Designing a nanobody against a MarR family regulator

A protein surface rich in charged and polar side chains poses a hard chemical problem. Water already suits those groups, so a binder must repay every one it buries. We face such a surface where helices, strands and loops meet on a MarR family winged helix-turn-helix transcriptional regulator from Desulfogranum marinum. All structures and binding effects here are computed, not measured, and may be mistaken.

The target sequence is: MRYDPFNSYTFFLVVAAKRVRERLHHKFLQAGYDISPEKYGMLVLLSRQEGMSQQSIADKFEISKVAAFKLITNLEKRGFVIRKPDQKDGRSKLVYLTEQGQDIYEKLIVLAQDNLNECGQGIDHEELKILKTTLRKIIDNSQK

The starting nanobody is: EVQLVESGGGLVQAGGSLRLSCVASGITFGTRRMAWYRQPPGNERDWVATIGKKIILYADSVKGRFTVSRDNAKNTLYLQMNSLEPEDTATYYCWDRPHYIWGQGTLVTVSS

Predicted structure:
């Protein structure tokens, strides 16, 4: 059997991820929201886990501390997040969602759900369940 | 000063139900965004549900089992928990975003 890079599961993962993310971004822009999928992901994280350090955010996103700092700073300048001193450790700051941040997150999650449903059109629920299980296995194997 | 007080926690058998309450003093709920979080023993605090002006959101792990609601006349936020599982064991906290405060929490223990 010959290995075909353009028919490998890794190729399909890269293409699918890129196209789904691009579609999501266009959906946000068409609705009048200038928010990248990366920034949206940060709003999602903070809506679920308020009061996170910059390092914890970097770890959860699997990005550098510098990259996390840039994303947080951009969102803070736009009024979507705020940094507050950690009362238990005065050298660190915790990141929280503001009311404006929650406002935009609640609008974006609706569009994200629409994008999810549209990209999944014609794929039955059991197929999607198997897909998620398979992707988790791939993720686990890649960390060995 | 603004205070949030959770109550209604306790020991319950798997499959059972509990209703948690969060009473606020120093503020009026109205249409404010409020949320429930929980902290399992030895783990990080995790989001459960949010109730806002137009939308109610639930974590996937509790959808269909938990219901958040509020009673503005009583200035009280509720979390109705049905079909409880041992994995729901945690200290449950009420969150008020405008003041960035937590309540002291109420412990829920679900036994098998």
């Amino acid at each position: 059997m010959r290995y075909d890079p353009f028919n490998s599961y890794t190729f399909f993962l890269v293409v699918a991820a890129k196209r789904v993310r691009e579609r999501l971004h266009h959906k946000f822009l068409q609705a009048g929201y200038d928010i990248s999928p990366e920034k949206y992901g940060m709003l999602v994280l903070l809506s679920r886990q308020e009061g996170m350090s910059q390092q914890s955010i970097a770890d959860k996103f699997e990005i550098s501390k510098v990259a996390a700092f840039k994303l947080i700073t951009n969102l803070e300048k736009r009024g979507f997040v705020i940094r507050k001193p950690d009362q238990k450790d005065g050298r660190s700051k915790l990141v929280y969602l503001t009311e404006q941040g929650q406002d935009i997150y609640e609008k974006l999650i609706v569009l994200a759900q629409d994008n999810l449903n549209e990209c999944g059109q014609g794929i039955d629920h059991e197929e999607l369940k198997i897909l998620k299980t398979t992707l988790r296995k791939i993720i686990d194997n890649s960390q060995k | 000063e603004v205070q949030l007080v959770e109550s209604g926690g306790g020991l319950v058998q798997a499959g059972g139900s509990l209703r948690l309450s969060c009473v606020a003093s120093g503020i009026t709920f109205g249409t404010r965004r409020m949320a429930w979080y929980r902290q399992p023993p030895g783990n990080e605090r995790d989001w459960v549900a949010t109730i806002g002006k137009k939308i109610i959101l639930y974590a996937d792990s509790v959808k269909g089992r938990f219901t958040v609601s509020r009673d503005n006349a009583k200035n009280t936020l509720y979390l109705q928990m049905n079909s409880l599982e041992p994995e729901d064991t945690a200290t449950y906290y009420c969150w008020d975003r405008p003041h960035y405060i937590w309540g002291q929490g109420t412990l829920v223990t679900v036994s098998s």

Numbering runs sequentially along each chain, rather than by an antibody scheme. Every edit is in the nanobody, and each mutant is built on and compared with the best so far, the working design. We begin without a reliable model of the complex.

Our first mutant, Tyr100→Arg in CDR3, is predicted to be strongly affinity-enhancing. A defined pose appears, with Arg100 forming a salt bridge to target Glu50 and a hydrogen bond to the backbone of target Leu97. Arginine offers a positive charge that tyrosine lacks, which plausibly anchors the loop. This becomes the working design.

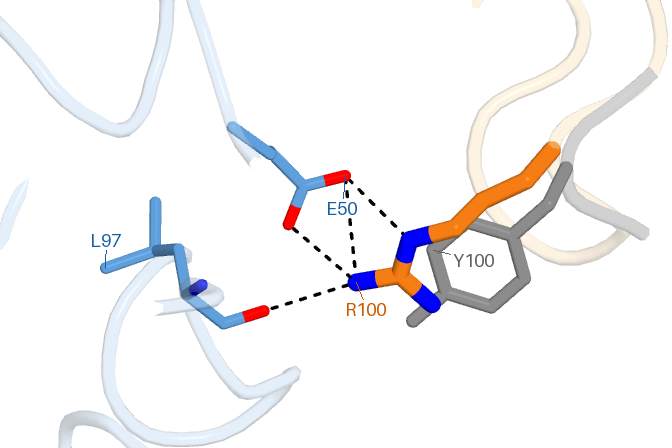
Tyr100→Arg beside target Glu50 and Leu97, with the old binder overlaid on the new pose, the old side chain gray, the new orange and target residues blue. Here and below, any dashes link polar atoms that lie close in one sampled model; the discussion ignores those that don't recur across predictions.

Applied to that design, Arg33→Asn + Thr50→Asn strongly disfavors predicted binding. Arg33, in CDR1, had bridged to the target's acidic Glu99, Asp103 and Glu106, while Thr50, in CDR2, had no stable partner. The pose is now uncertain, possibly because neutral asparagine cannot replace those salt bridges.

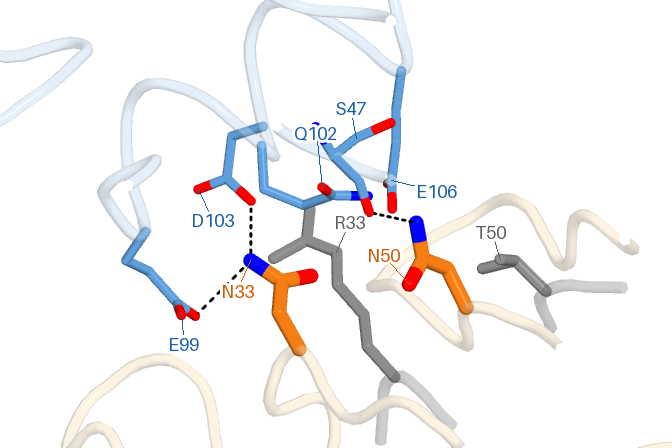
Arg33→Asn + Thr50→Asn, with target Ser47, Glu99, Gln102, Asp103 and Glu106.

Arg33→Lys + Ile55→Leu + Arg97→Val is a large computed regression, with no dependable pose. Lysine keeps the charge at 33, but leucine reshapes a CDR2 residue that rested on target Glu106. Valine cannot reproduce CDR3 Arg97's salt bridges to target Glu50 and Glu99. We cannot apportion the blame.

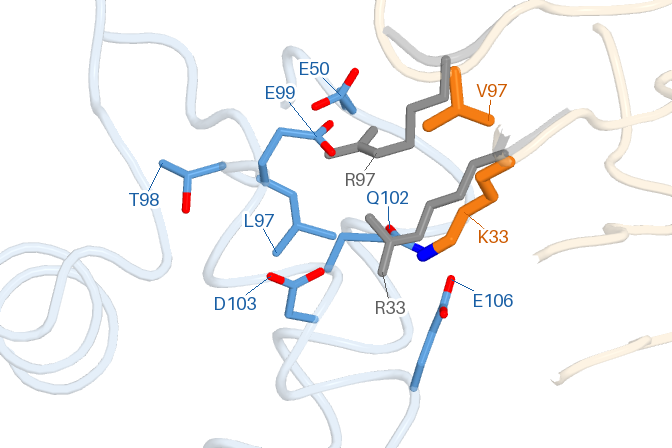
Arg33→Lys and Arg97→Val, overlaid on the earlier pose near target Glu50, Leu97, Glu99, Asp103 and Glu106.

Arg33→Asn alone is predicted to be sharply affinity-lowering. This single edit is enough to unsettle the model, suggesting that the present design depends on the arginine's reach into the target's acidic helix.

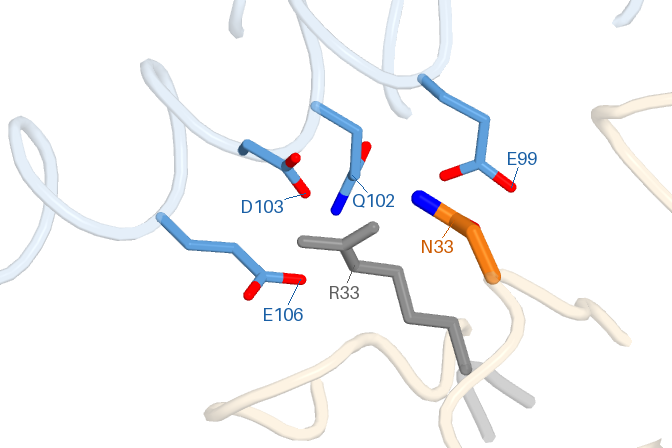
Arg33→Asn, with target Glu99, Gln102, Asp103 and Glu106.

Arg33→Asn + Pro98→Lys weighs heavily against modelled binding. Pro98, in CDR3, had no lasting contact. Lysine there restores the overall charge but not the pose, so placement of the charge seems to matter.

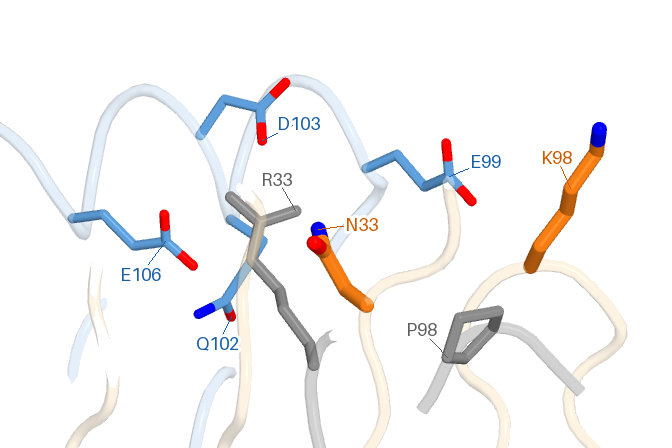
Arg33→Asn + Pro98→Lys, with target Glu99, Gln102, Asp103 and Glu106.

With Lys54→Tyr, the prediction is essentially unchanged. The CDR2 lysine had no regular partner, whereas tyrosine lies against target Asp103, Glu106 and Lys107, and the backbone at binder positions 53 and 54 hydrogen-bonds to Glu106. The contacts do not explain why nothing is gained, and we keep Lys54.

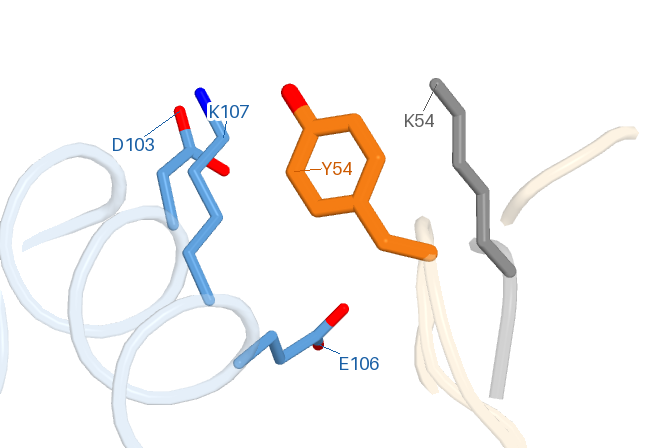
Lys54→Tyr, with target Asp103, Glu106 and Lys107.

Arg33→Thr + Arg97→Asn + Arg100→Ile comes out as strongly affinity-lowering in the model. These arginines had paired with target Glu50 and the acidic helix. Their replacements are shorter and neutral, which probably explains why no convincing pose remains.

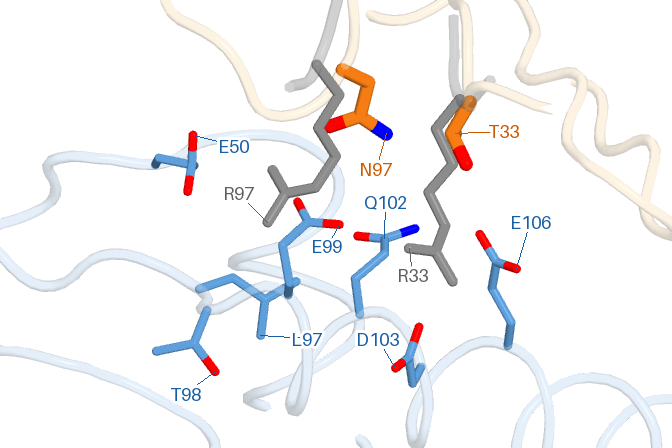
Arg33→Thr and Arg97→Asn, overlaid on the earlier pose near target Glu50, Glu99, Gln102, Asp103 and Glu106.

Arg33→Asn + Lys53→Arg is expected to disfavor binding greatly. Lys53, in CDR2, had a salt bridge to target Asp103. Arginine preserves that charge, but evidently cannot cover for Arg33, and the placement is again unresolved.

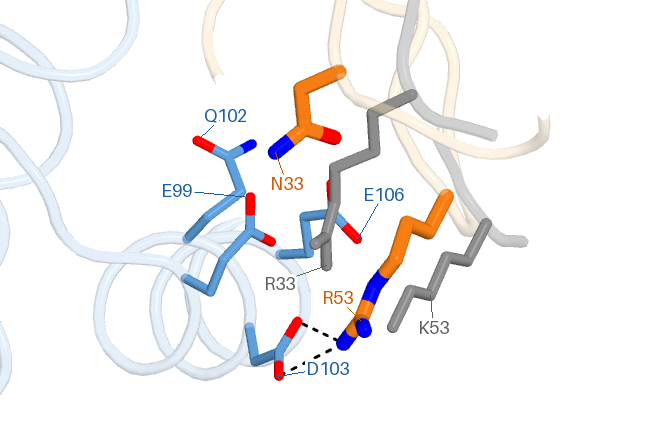
Arg33→Asn + Lys53→Arg, with target Glu99, Gln102, Asp103 and Glu106.

Thr50→Asn + Lys53→Arg is a predicted step back. Asn50 gains a hydrogen bond to the backbone of target Ser47, and Arg53 reaches Glu99 as well as Asp103. However, binder Arg97 loses its bonds to target Leu97 and Glu99, and binder Arg100 approaches the like-charged target Lys84. Those costs may outweigh the gains.

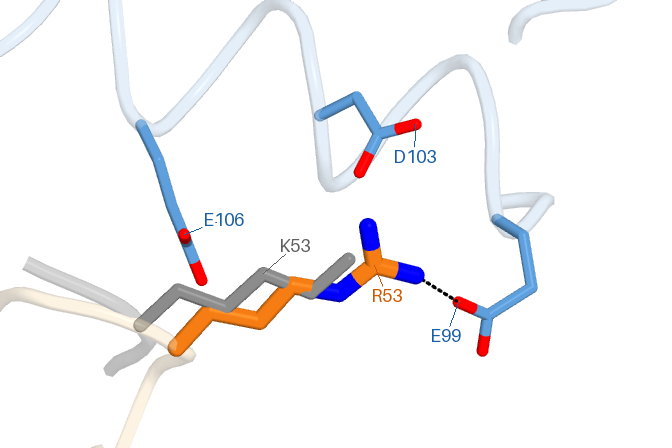
Lys53→Arg, with target Glu99, Asp103 and Glu106.

Arg32→Tyr + Arg33→Asn + Lys54→Tyr is predicted to be affinity-enhancing, and becomes the working design. In CDR1, Tyr32 grazes target Glu99, where arginine had no steady contact. Asn33 gives up the salt bridges, packing against target Glu99 and Gln102 and hydrogen-bonding to Asp103. Tyr54 again covers target Asp103, Glu106 and Lys107, with the CDR2 backbone bonded to Glu106.

Remember that Asn33 alone was damaging and Tyr54 alone was neutral. Perhaps the added CDR2 grip makes Arg33 dispensable, though Tyr32 may also contribute. Meanwhile, binder Arg97 loses its bonds to target Leu97 and Glu99.

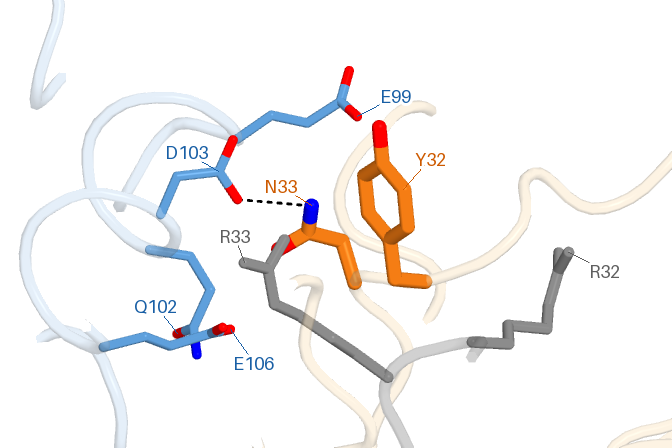
Arg32→Tyr and Arg33→Asn, with target Glu99, Gln102, Asp103 and Glu106.

On this new background, Gly52→Val + Lys53→Arg + Arg100→Glu strongly disfavors computed binding, leaving no trustworthy pose. Gly52, in CDR2, had skimmed target Glu106, and Lys53 had bonded to it through its backbone. Arg100 had come to lie on target Ile82 and Tyr96, near Lys84. Glutamate might suit that lysine, but it brings negative charge to an acidic site, and valine may crowd CDR2.

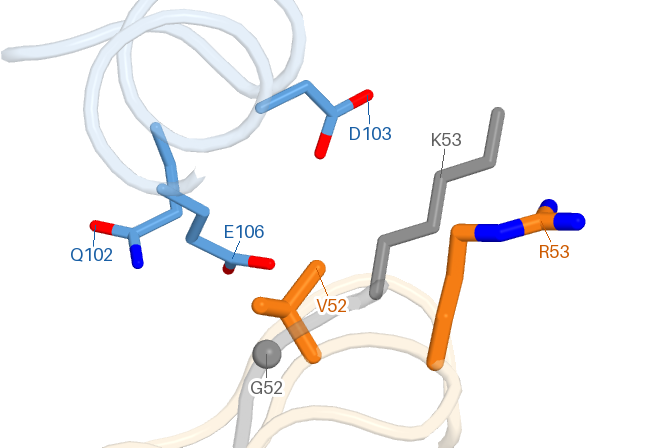
Gly52→Val and Lys53→Arg, overlaid on the earlier pose near target Gln102, Asp103 and Glu106.

Pro98→Lys + Arg100→Phe is a predicted improvement, and we carry both edits forward. Lys98 leans on target Glu99, as proline did. Phe100 packs against target Ile82, Lys84 and Tyr96, offering these strand residues a nonpolar ring without the charge repulsion. Binder Arg97 regains its bond to the target Leu97 backbone, and Asn33 hydrogen-bonds to Glu99. Phenylalanine is a tempting explanation, but neither edit is tested alone.

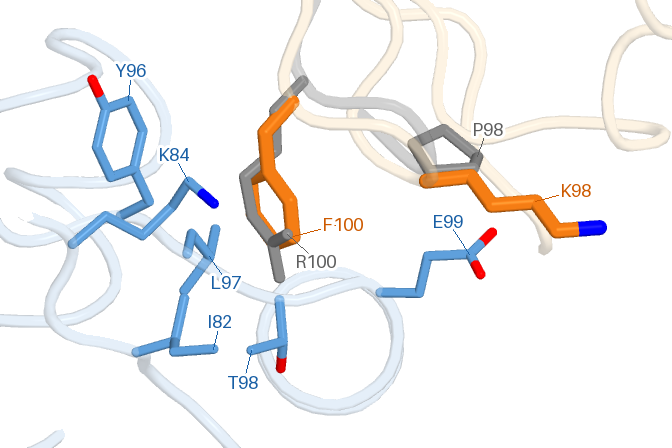
Pro98→Lys + Arg100→Phe, with target Ile82, Lys84, Tyr96 and Glu99.

Asn33→Tyr + Ile55→Met + Arg97→Tyr is modelled as severely affinity-lowering, and the pose becomes unreliable. Asn33 had bonded to target Glu99, Ile55 to Glu106 through its backbone, and Arg97 to Glu50, Leu97 and Gln102. The rings may fit this polar network poorly, and neither carries arginine's charge.

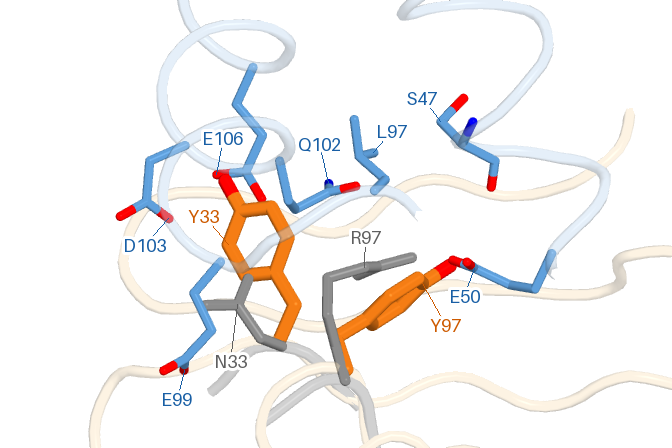
Asn33→Tyr and Arg97→Tyr, overlaid on the earlier pose near target Glu50, Leu97, Glu99 and Gln102.

Asn33→Ser + Tyr54→Gln + Trp95→Gly greatly weakens predicted binding. Ser33 still bonds to target Glu99, and Gln54 to Glu106. But glycine abandons CDR3 Trp95's packing on target Glu50 and Tyr96, along with its hydrogen bond to Glu50. Binder Arg97 also lets go of target Glu50 and Leu97, and a new salt bridge from framework Arg45 to Glu50 does not compensate. Losing the tryptophan is a plausible cause, though not an isolated one.

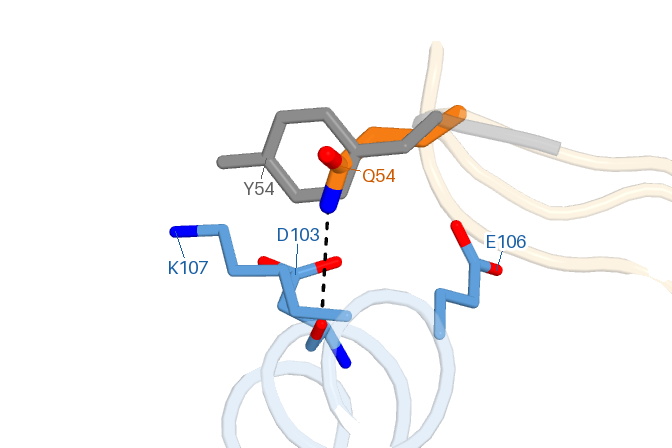
Tyr54→Gln, with target Asp103, Glu106 and Lys107.

Thr50→Val is a computed regression from the working design. Both side chains only brush target Gln102, yet the hydrogen bonds from binder Asn33 to target Glu99 and from Trp95 to Glu50 disappear. Valine is similar in shape but lacks the hydroxyl, so threonine may help position its neighbors.

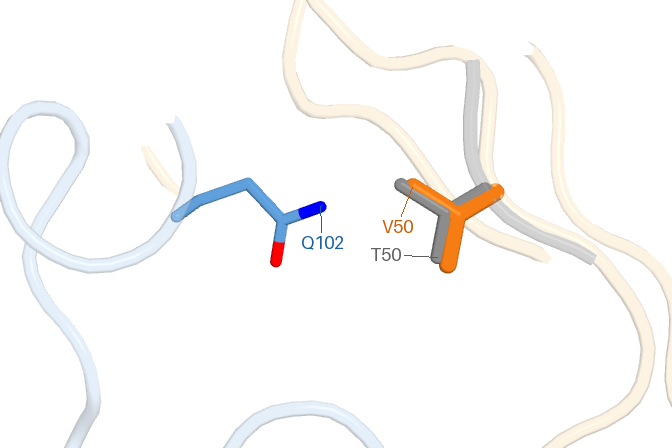
Thr50→Val, with target Gln102.

Gly52→Arg is predicted to be strongly affinity-lowering. A positive charge near target Glu106 looks attractive, but no well-defined pose survives. Together with the earlier valine mutant, this suggests that the turn lacks room for a side chain or needs glycine's flexibility.

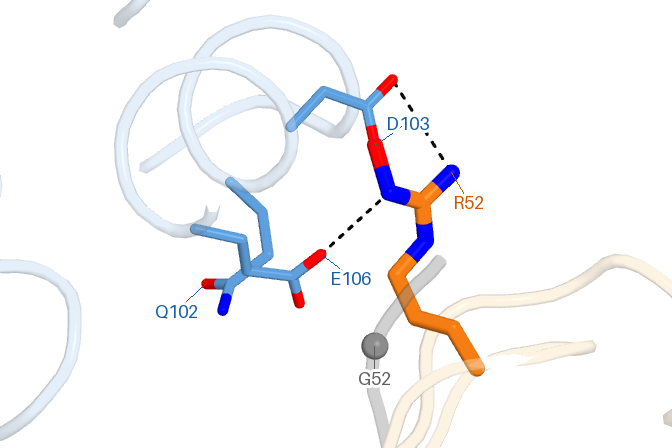
Gly52→Arg, with target Gln102, Asp103 and Glu106.

The best design overall therefore carries Arg32→Tyr + Arg33→Asn + Lys54→Tyr + Pro98→Lys + Tyr100→Phe. It is predicted to bind far better than the start, with a confidently modelled interface.

Its sequence is: EVQLVESGGGLVQAGGSLRLSCVASGITFGTYNMAWYRQPPGNERDWVATIGKYIILYADSVKGRFTVSRDNAKNTLYLQMNSLEPEDTATYYCWDRKHFIWGQGTLVTVSS

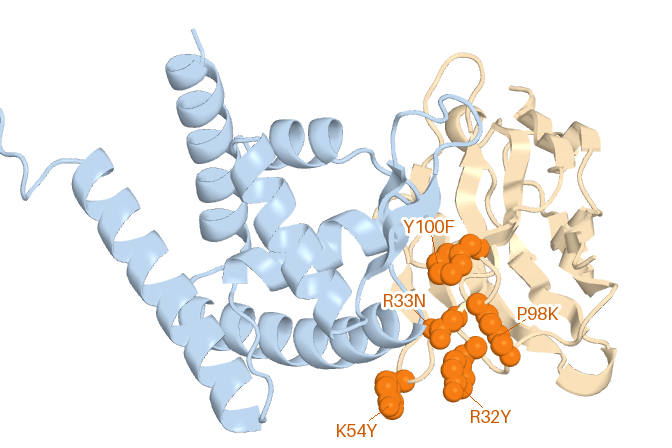
The final complex, with the target pale blue, the binder pale orange and side chains that differ from the start as orange spheres.

So what does this target want? Around its Glu50, the predictions favor the binder's Arg97 for a salt bridge and Trp95 for packing and a hydrogen bond, although both were only ever replaced alongside other edits. Framework Tyr37, Trp47 and Trp102 add aromatic contacts around target Arg48 and Glu50. Against target Ile82, Lys84 and Tyr96, the favored design places nonpolar Phe100, accompanied by Lys98 on target Glu99.

Along the acidic helix, the predictions favor Tyr54 for packing and the backbone of binder positions 53 to 55 for bonding to target Glu106. Position 33 needs arginine in the early design, but small, polar asparagine serves once Tyr32 and Tyr54 are present.

The predictions argue against enlarging Gly52, replacing Thr50, or adding positive charge simply because an acid is nearby. They favor charge where it has a well-placed partner, with close packing around it.